# Fitting a nanobody to a BolA family regulator

How can a binder hold on to a surface where hydrophobic side chains lie among charged ones, beside a strand with open backbone hydrogen-bonding groups? It has to cover the nonpolar parts without stranding polar groups away from water. This is the problem posed by a BolA family transcriptional regulator from a Legionellales bacterium. All structures and binding outcomes here are computed, not measured.

Target sequence: MIDPRITALKDKLNSAFKPSFLDIIDDSHLHVGHAGAEDNKLHITIRIKAKALDNLKRIQQHKMIYSSMSKEIESHFHAISITIL

Starting nanobody: EVQLVESGGGLVQPGGSLRLSCAASGFTISNYNMAWFRQAPGKEREFVAESYIRGFIMYGASVVGRFTMSRDDSKNTVYLQMNSLRAEDTAVYYCAADKNNSFNVDYDYWGQGTLVTVSS

Backbone model:
Amino acid sequence: MIDPRITALKDKLNSAFKPSFLDIIDDSHLHVGHAGAEDNKLHITIRIKAKALDNLKRIQQHKMIYSSMSKEIESHFHAISITIL
Amino acid sequence: EVQLVESGGGLVQPGGSLRLSCAASGFTISNYNMAWFRQAPGKEREFVAESYIRGFIMYGASVVGRFTMSRDDSKNTVYLQMNSLRAEDTAVYYCAADKNNSFNVDYDYWGQGTLVTVSS
Repeated sequence: MIDPRITALKDKLNSAFKPSFLDIIDDSHLHVGHAGAEDNKLHITIRIKAKALDNLKRIQQHKMIYSSMSKEIESHFHAISITIL
Repeated sequence: EVQLVESGGGLVQPGGSLRLSCAASGFTISNYNMAWFRQAPGKEREFVAESYIRGFIMYGASVVGRFTMSRDDSKNTVYLQMNSLRAEDTAVYYCAADKNNSFNVDYDYWGQGTLVTVSS
């Protein structure tokens, strides 16, 4: 059962970055009891490999992903971790 | 004058916990994304966590599940709760502030750092 918010984010990441690899892991079970969990927002890990992210520093990769979809991220996700492959 | 002052660093055993604080003066953190970075000897500065104005938090992959960032706007302070510490967490930890969330990694303000040593 895949949360539709994760499916929507995956679709946007595919469109924005056309990655050669993309997977999103729901980490919400690791954060049960966190204050953010009360707003029904998710905690996820994005695992991604995309040419647009090559040759960038790790923080620049994070900022590029955030800026491309900031409204959707802040509406549905409390915390995100990004693994660049 | 703007200042970010980190505190709470020290020597801790593997598996232990520490809580870092970063007190801001000269500006209000409520209008800023606040971040933690760290730098181990001989390594490049590594992103640890960033708390965005509306409460969203980005974590570095190496600390997810172990570190928790929080902010207290009434005290103009951010925190980093570090649990399950490992030797590879040994570093100087820096607080930083960024108003515009720019692609450039040059944050507007930086603290001087607080040393965390994880050693048996």

Numbering runs sequentially along each chain, not by an antibody scheme. The nanobody's CDR2 pairs with the target strand around I80, while CDR3 meets the target helix bearing K63. Each mutant is made from, and compared with, the template, meaning the best design so far.

## F103L

In CDR3, F103 rests against target L56, Q60 and M64. Leucine leaves predicted affinity about the same, and the template stays. L103 touches target K63 and M64, suggesting that a smaller hydrophobic group can find comparable contacts.

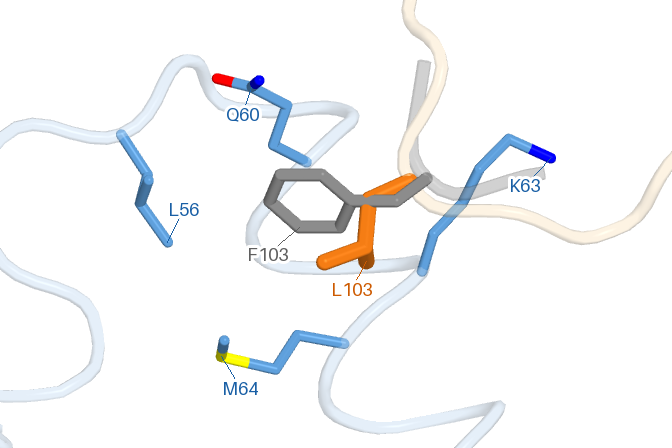
F103L near target L56, Q60, K63 and M64, with the old side chain gray, the new one orange and target residues blue. Only one of the repeated predictions is pictured each time, with dashes for its possible hydrogen bonds; only those that persist from model to model count as bonds in the text.

## R54P

R54 of CDR2 lies along target E74 and forms a salt bridge with it. Proline brings a large predicted loss, with no reliable binding pose. It removes the charge and restricts the backbone, and either could be responsible.

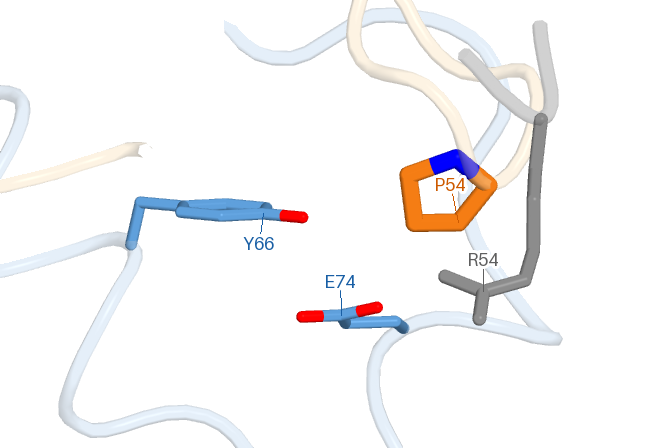
R54P beside target Y66 and E74.

## Y52R

The CDR2 residue Y52 leans on target Y66. Predicted affinity decreases sharply with arginine, and the complex cannot be modelled with confidence. A flexible, charged chain is probably a poor substitute for the ring.

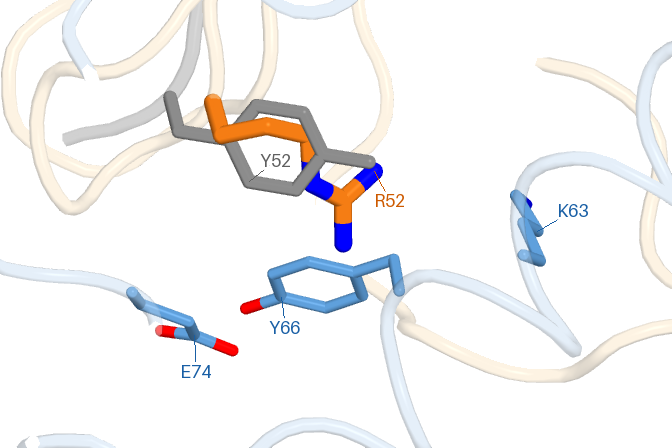
Y52R with target K63, Y66 and E74.

## V105T

V105 in CDR3 contacts target I59 and Q60. Threonine is predicted to be harmless, though it is not adopted. It keeps the contact with target I59, plausibly because it shares valine's branched shape.

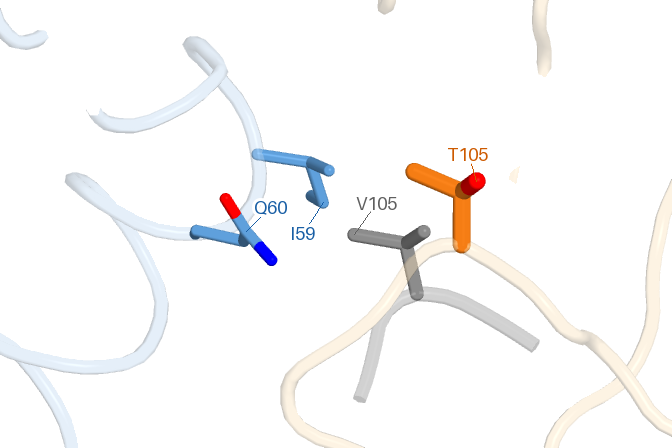
V105T next to target I59 and Q60.

## M58Y

M58 of CDR2 sits between the target's helix and strand, touching H62, I80 and I82. The tyrosine mutant badly underperforms in silico. No dependable pose emerges, perhaps because a rigid ring cannot fit where methionine bends.

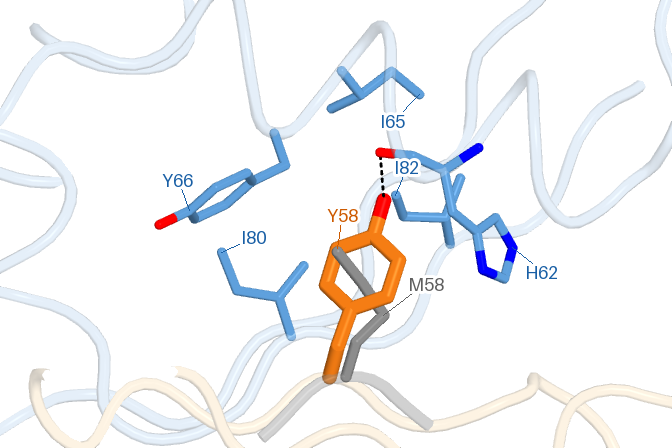
M58Y among target H62, I65, Y66, I80 and I82.

## Y52G

This mutation removes the CDR2 side chain that meets target Y66. Predicted affinity is much lower, and the nanobody's placement becomes uncertain. As with arginine, the missing ring is a likely cause, and glycine may also loosen the loop.

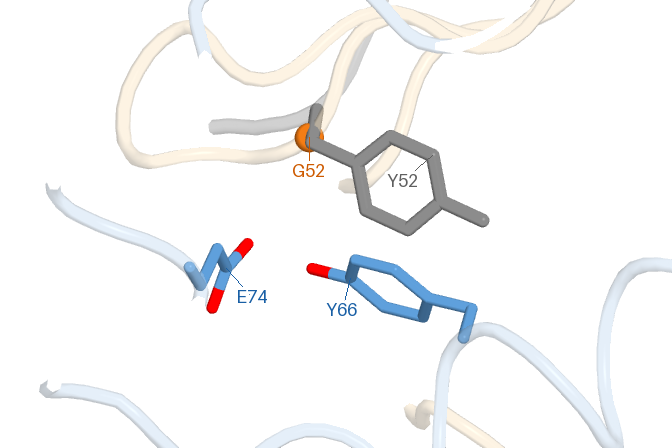
Y52G near target Y66 and E74.

## F56Y and F103W

F56 in CDR2 nestles among target Y66, I73, E74, H78, A79 and I80, while F103 in CDR3 covers target L56, Q60 and M64. Enlarging both is predicted to be very harmful. No trustworthy pose remains. Crowding is plausible, but neither mutation can be singled out.

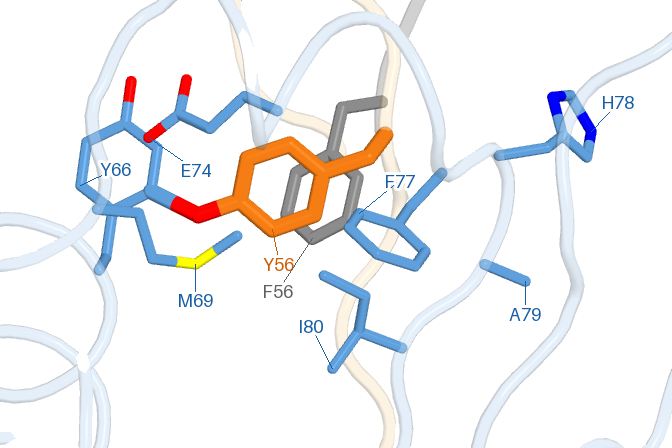
F56Y amid target Y66, E74, F77, H78, A79 and I80.

## Y59F

Y59 of CDR2 touches target A79, and its backbone hydrogen-bonds to that of target I80. Removing the hydroxyl makes no appreciable predicted difference, so the template is retained. Both contacts persist, presumably because neither needs the hydroxyl. Binder N101 loses its hydrogen bond to target K63 at no evident cost.

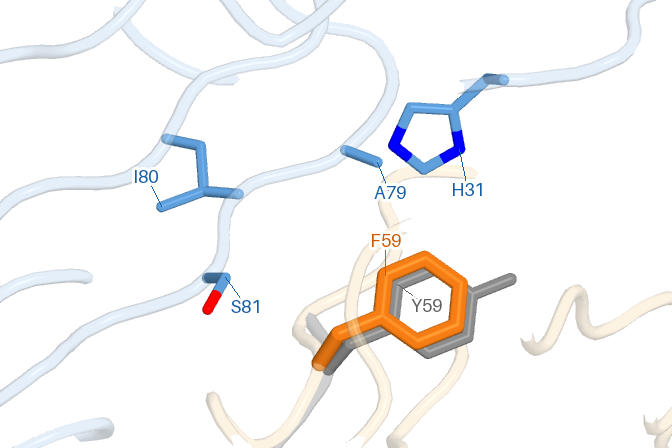
Y59F alongside target A79, I80 and S81.

## Y107F

Y107 in CDR3 only grazes target I59 and K63. Phenylalanine gives a predicted gain, and this mutant becomes the template. F107 settles against target I59, while binder F56 loses contact with target E74. Without its hydroxyl, the ring may sit more easily on a nonpolar neighbor.

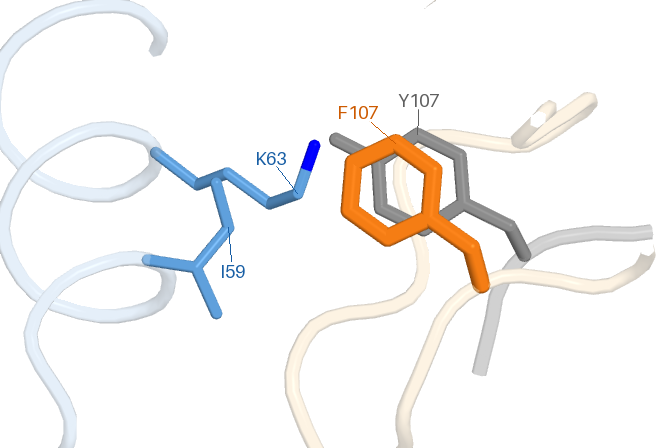
Y107F with target I59 and K63.

## E50D and F103G

E50 of CDR2 forms a salt bridge with target K63. F103 of CDR3 contacts target L56, Q60 and M64, and in this template its backbone hydrogen-bonds to that glutamine. Together the mutations cause a steep predicted loss and leave the pose unresolved. The shorter acid, the missing ring or both could be at fault.

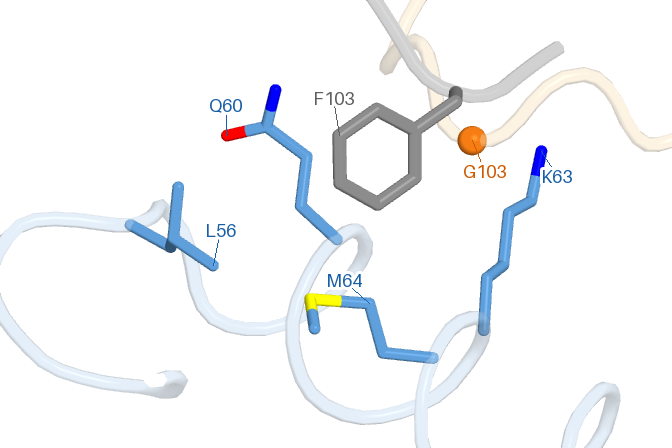
F103G near target L56, Q60, K63 and M64.

## R54N

In the current template, R54 of CDR2 lies against target E74. With asparagine, predicted affinity decreases greatly and no convincing complex forms. Since asparagine lacks proline's backbone constraint, the two results suggest that arginine's reach or charge matters.

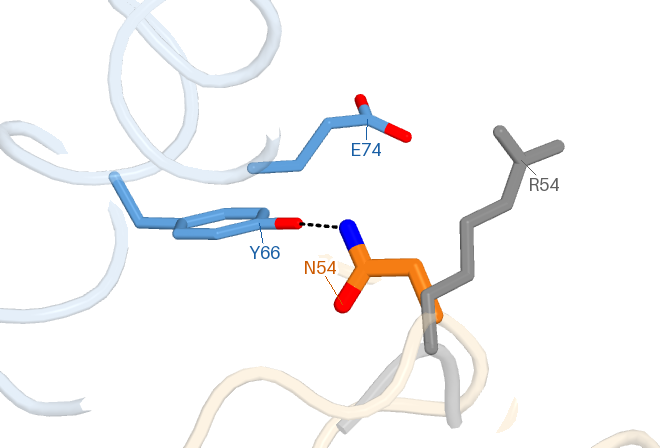
R54N beside target Y66 and E74.

## Y59F and N101T

Y59 in CDR2 meets target A79 and the I80 backbone, while N101 in CDR3 touches and hydrogen-bonds to target K63. This mutant underperforms in silico. F59 keeps its contacts, but T101 scarcely reaches target K63, and binder F103 leaves target L56. Y59F was neutral on the earlier template, so suspicion falls on N101T. That neutral mutant also lacked the hydrogen bond, however, so lost packing may matter more.

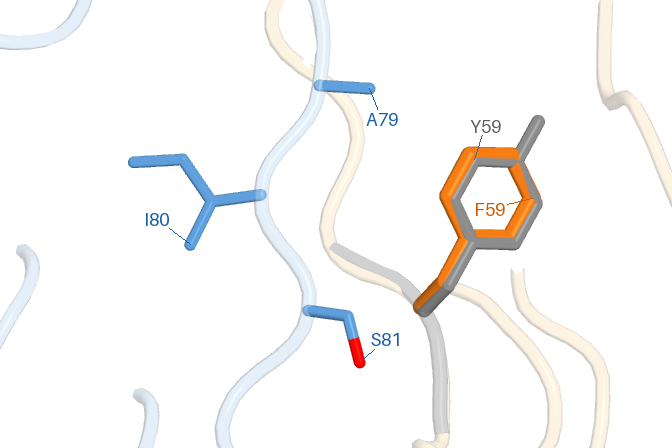
Y59F by target A79, I80 and S81.

## Y52V

Valine replaces the CDR2 ring that rests on target Y66. The predicted loss is large. V52 still touches that tyrosine, but the binder's interface shifts: E50 loses its salt bridge to target K63, and F56 trades target I73 and A79 for E74. New contacts from R54 to the target M69 backbone and from M58 to target Y66 do not compensate. The ring may therefore help position its neighbors.

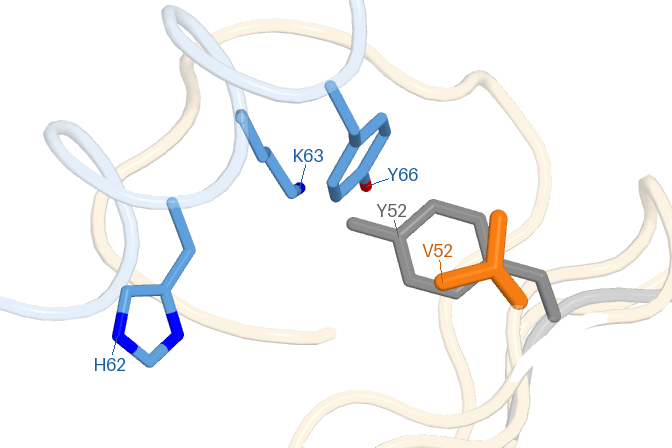
Y52V with target H62, K63 and Y66.

## F56L

F56 of CDR2 is surrounded by target Y66, I73, H78, A79 and I80. Predicted affinity increases greatly with leucine, which joins Y107F in the template. The new side chain gives up target I73 but adds E74 and F77. Binder R54 now hydrogen-bonds to target Y66 and touches target K71, despite their shared positive charge. A smaller side chain probably lets CDR2 seat more snugly.

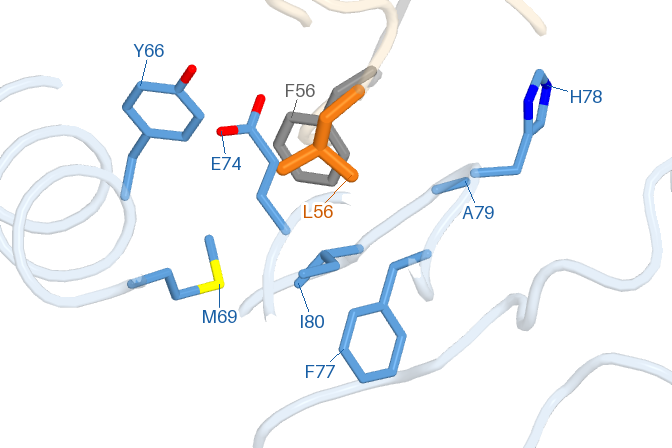
F56L amid target Y66, E74, F77, H78, A79 and I80.

## D98L and F103L

In CDR3, D98 forms a salt bridge with target K63, and F103 touches target L56, Q60 and M64. The double mutant outperforms the template in silico and replaces it.

L98 only brushes target K63, while L103 moves to target Y66 and S67. Binder N101 switches its hydrogen bond from target K63 to Y66, the binder's S102 backbone bonds to target K63, and framework E46 gains a salt bridge with target R58. The rearrangement seems to outweigh the lost charge pair. F103L was neutral in the starting design, but neither mutation is tested alone here, so the credit belongs to the pair.

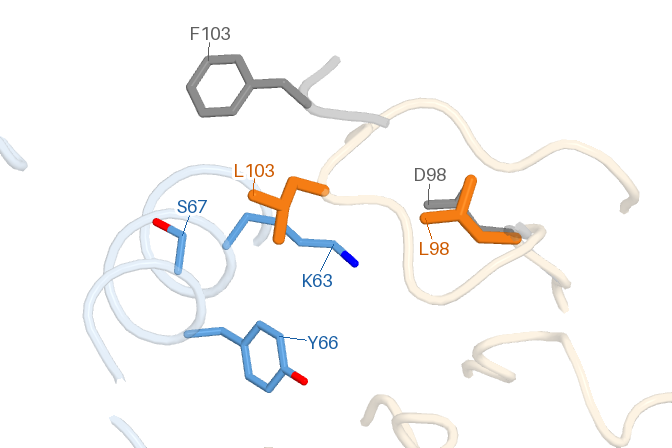
D98L and F103L near target K63, Y66 and S67, with the old binder laid onto the new pose.

## I53V

I53 in CDR2 has no lasting contact with the target. Predicted affinity is essentially unchanged with valine, and the template keeps isoleucine. V53 also stays out of the interface, which likely explains the tolerance.

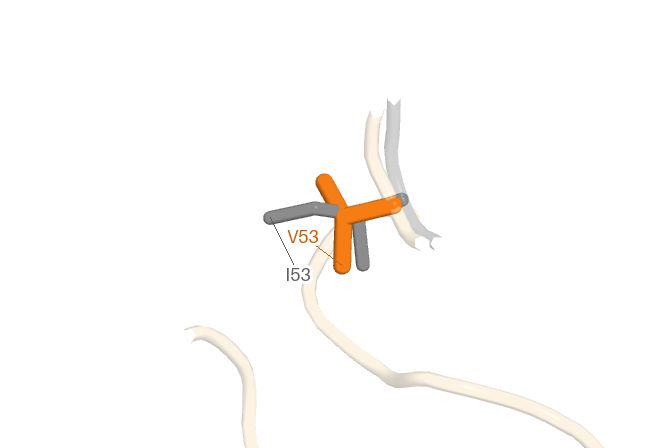
I53V, with no target residue near enough to draw.

## Y52F and L56H

Both CDR2 residues touch target Y66, and binder L56 also meets target E74, F77, A79 and I80. The pair is predicted to be severely harmful, leaving no credible pose. Histidine may be too polar for this hollow, or the Y52 hydroxyl may matter. This mutant cannot separate the two.

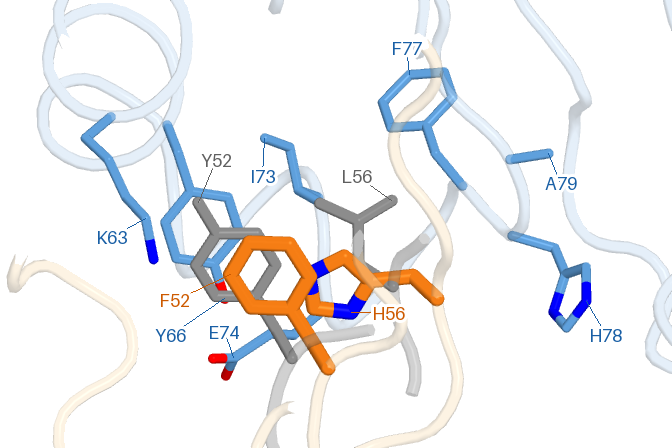
Y52F and L56H with target K63, Y66, E74, F77 and A79.

## Y59I

Y59 of CDR2 now contacts target A79 and S81 and pairs with the backbone of target I80 and I82. Isoleucine is neutral in silico and is not carried forward. It retains the target I80 bond and S81 contact. Binder Y52 gains a hydrogen bond to target K63, while binder E46, M58 and A61 lose contact with target R58, H62 and T83, respectively. As with phenylalanine, the preserved backbone pairing may explain the tolerance.

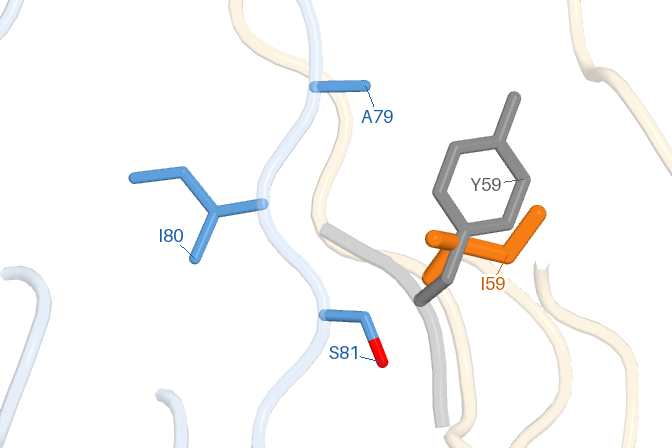
Y59I alongside target A79, I80 and S81.

## What this target wants from a binder

The best design carries F56L, D98L, F103L and Y107F, and its predicted affinity is far higher than the starting nanobody's.

Final sequence: EVQLVESGGGLVQPGGSLRLSCAASGFTISNYNMAWFRQAPGKEREFVAESYIRGLIMYGASVVGRFTMSRDDSKNTVYLQMNSLRAEDTAVYYCAALKNNSLNVDFDYWGQGTLVTVSS

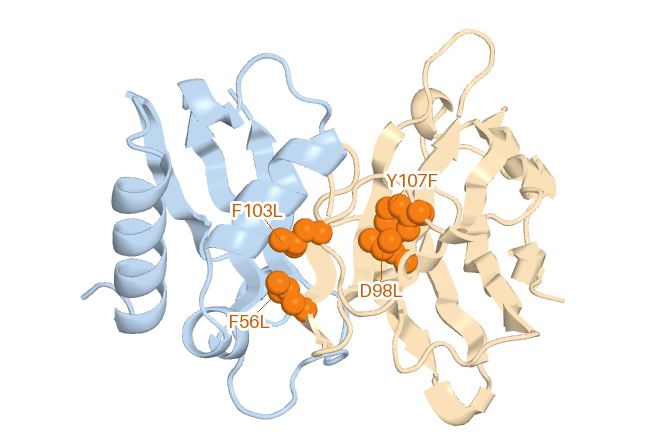
The final complex, with the target pale blue, the binder pale orange and the mutated side chains as orange spheres.

The predictions favor an interface anchored by CDR2, with the backbone of binder positions 57 and 59 paired to the target strand around I80. Around that anchor they favor tyrosine at 52 against target Y66, arginine at 54 reaching target E74, compact leucine at 56 and flexible methionine at 58. Binder E50 remains the charge partner of target K63, although its contribution is never isolated.

In CDR3, the predictions favor nonpolar side chains along the target helix: phenylalanine at 107 against target I59, and leucines at 98 and 103 taken together. Binder positions 53, 59 and 105 tolerate the substitutions tried.

The mutations to avoid, by these predictions, are replacing the ring at 52 with a nonaromatic residue, exchanging R54 for proline or asparagine, and putting tyrosine at 58. Polar rings at 56, aspartate at 50, threonine at 101 and glycine or tryptophan at 103 also deserve caution, though their predicted losses come only from double mutants.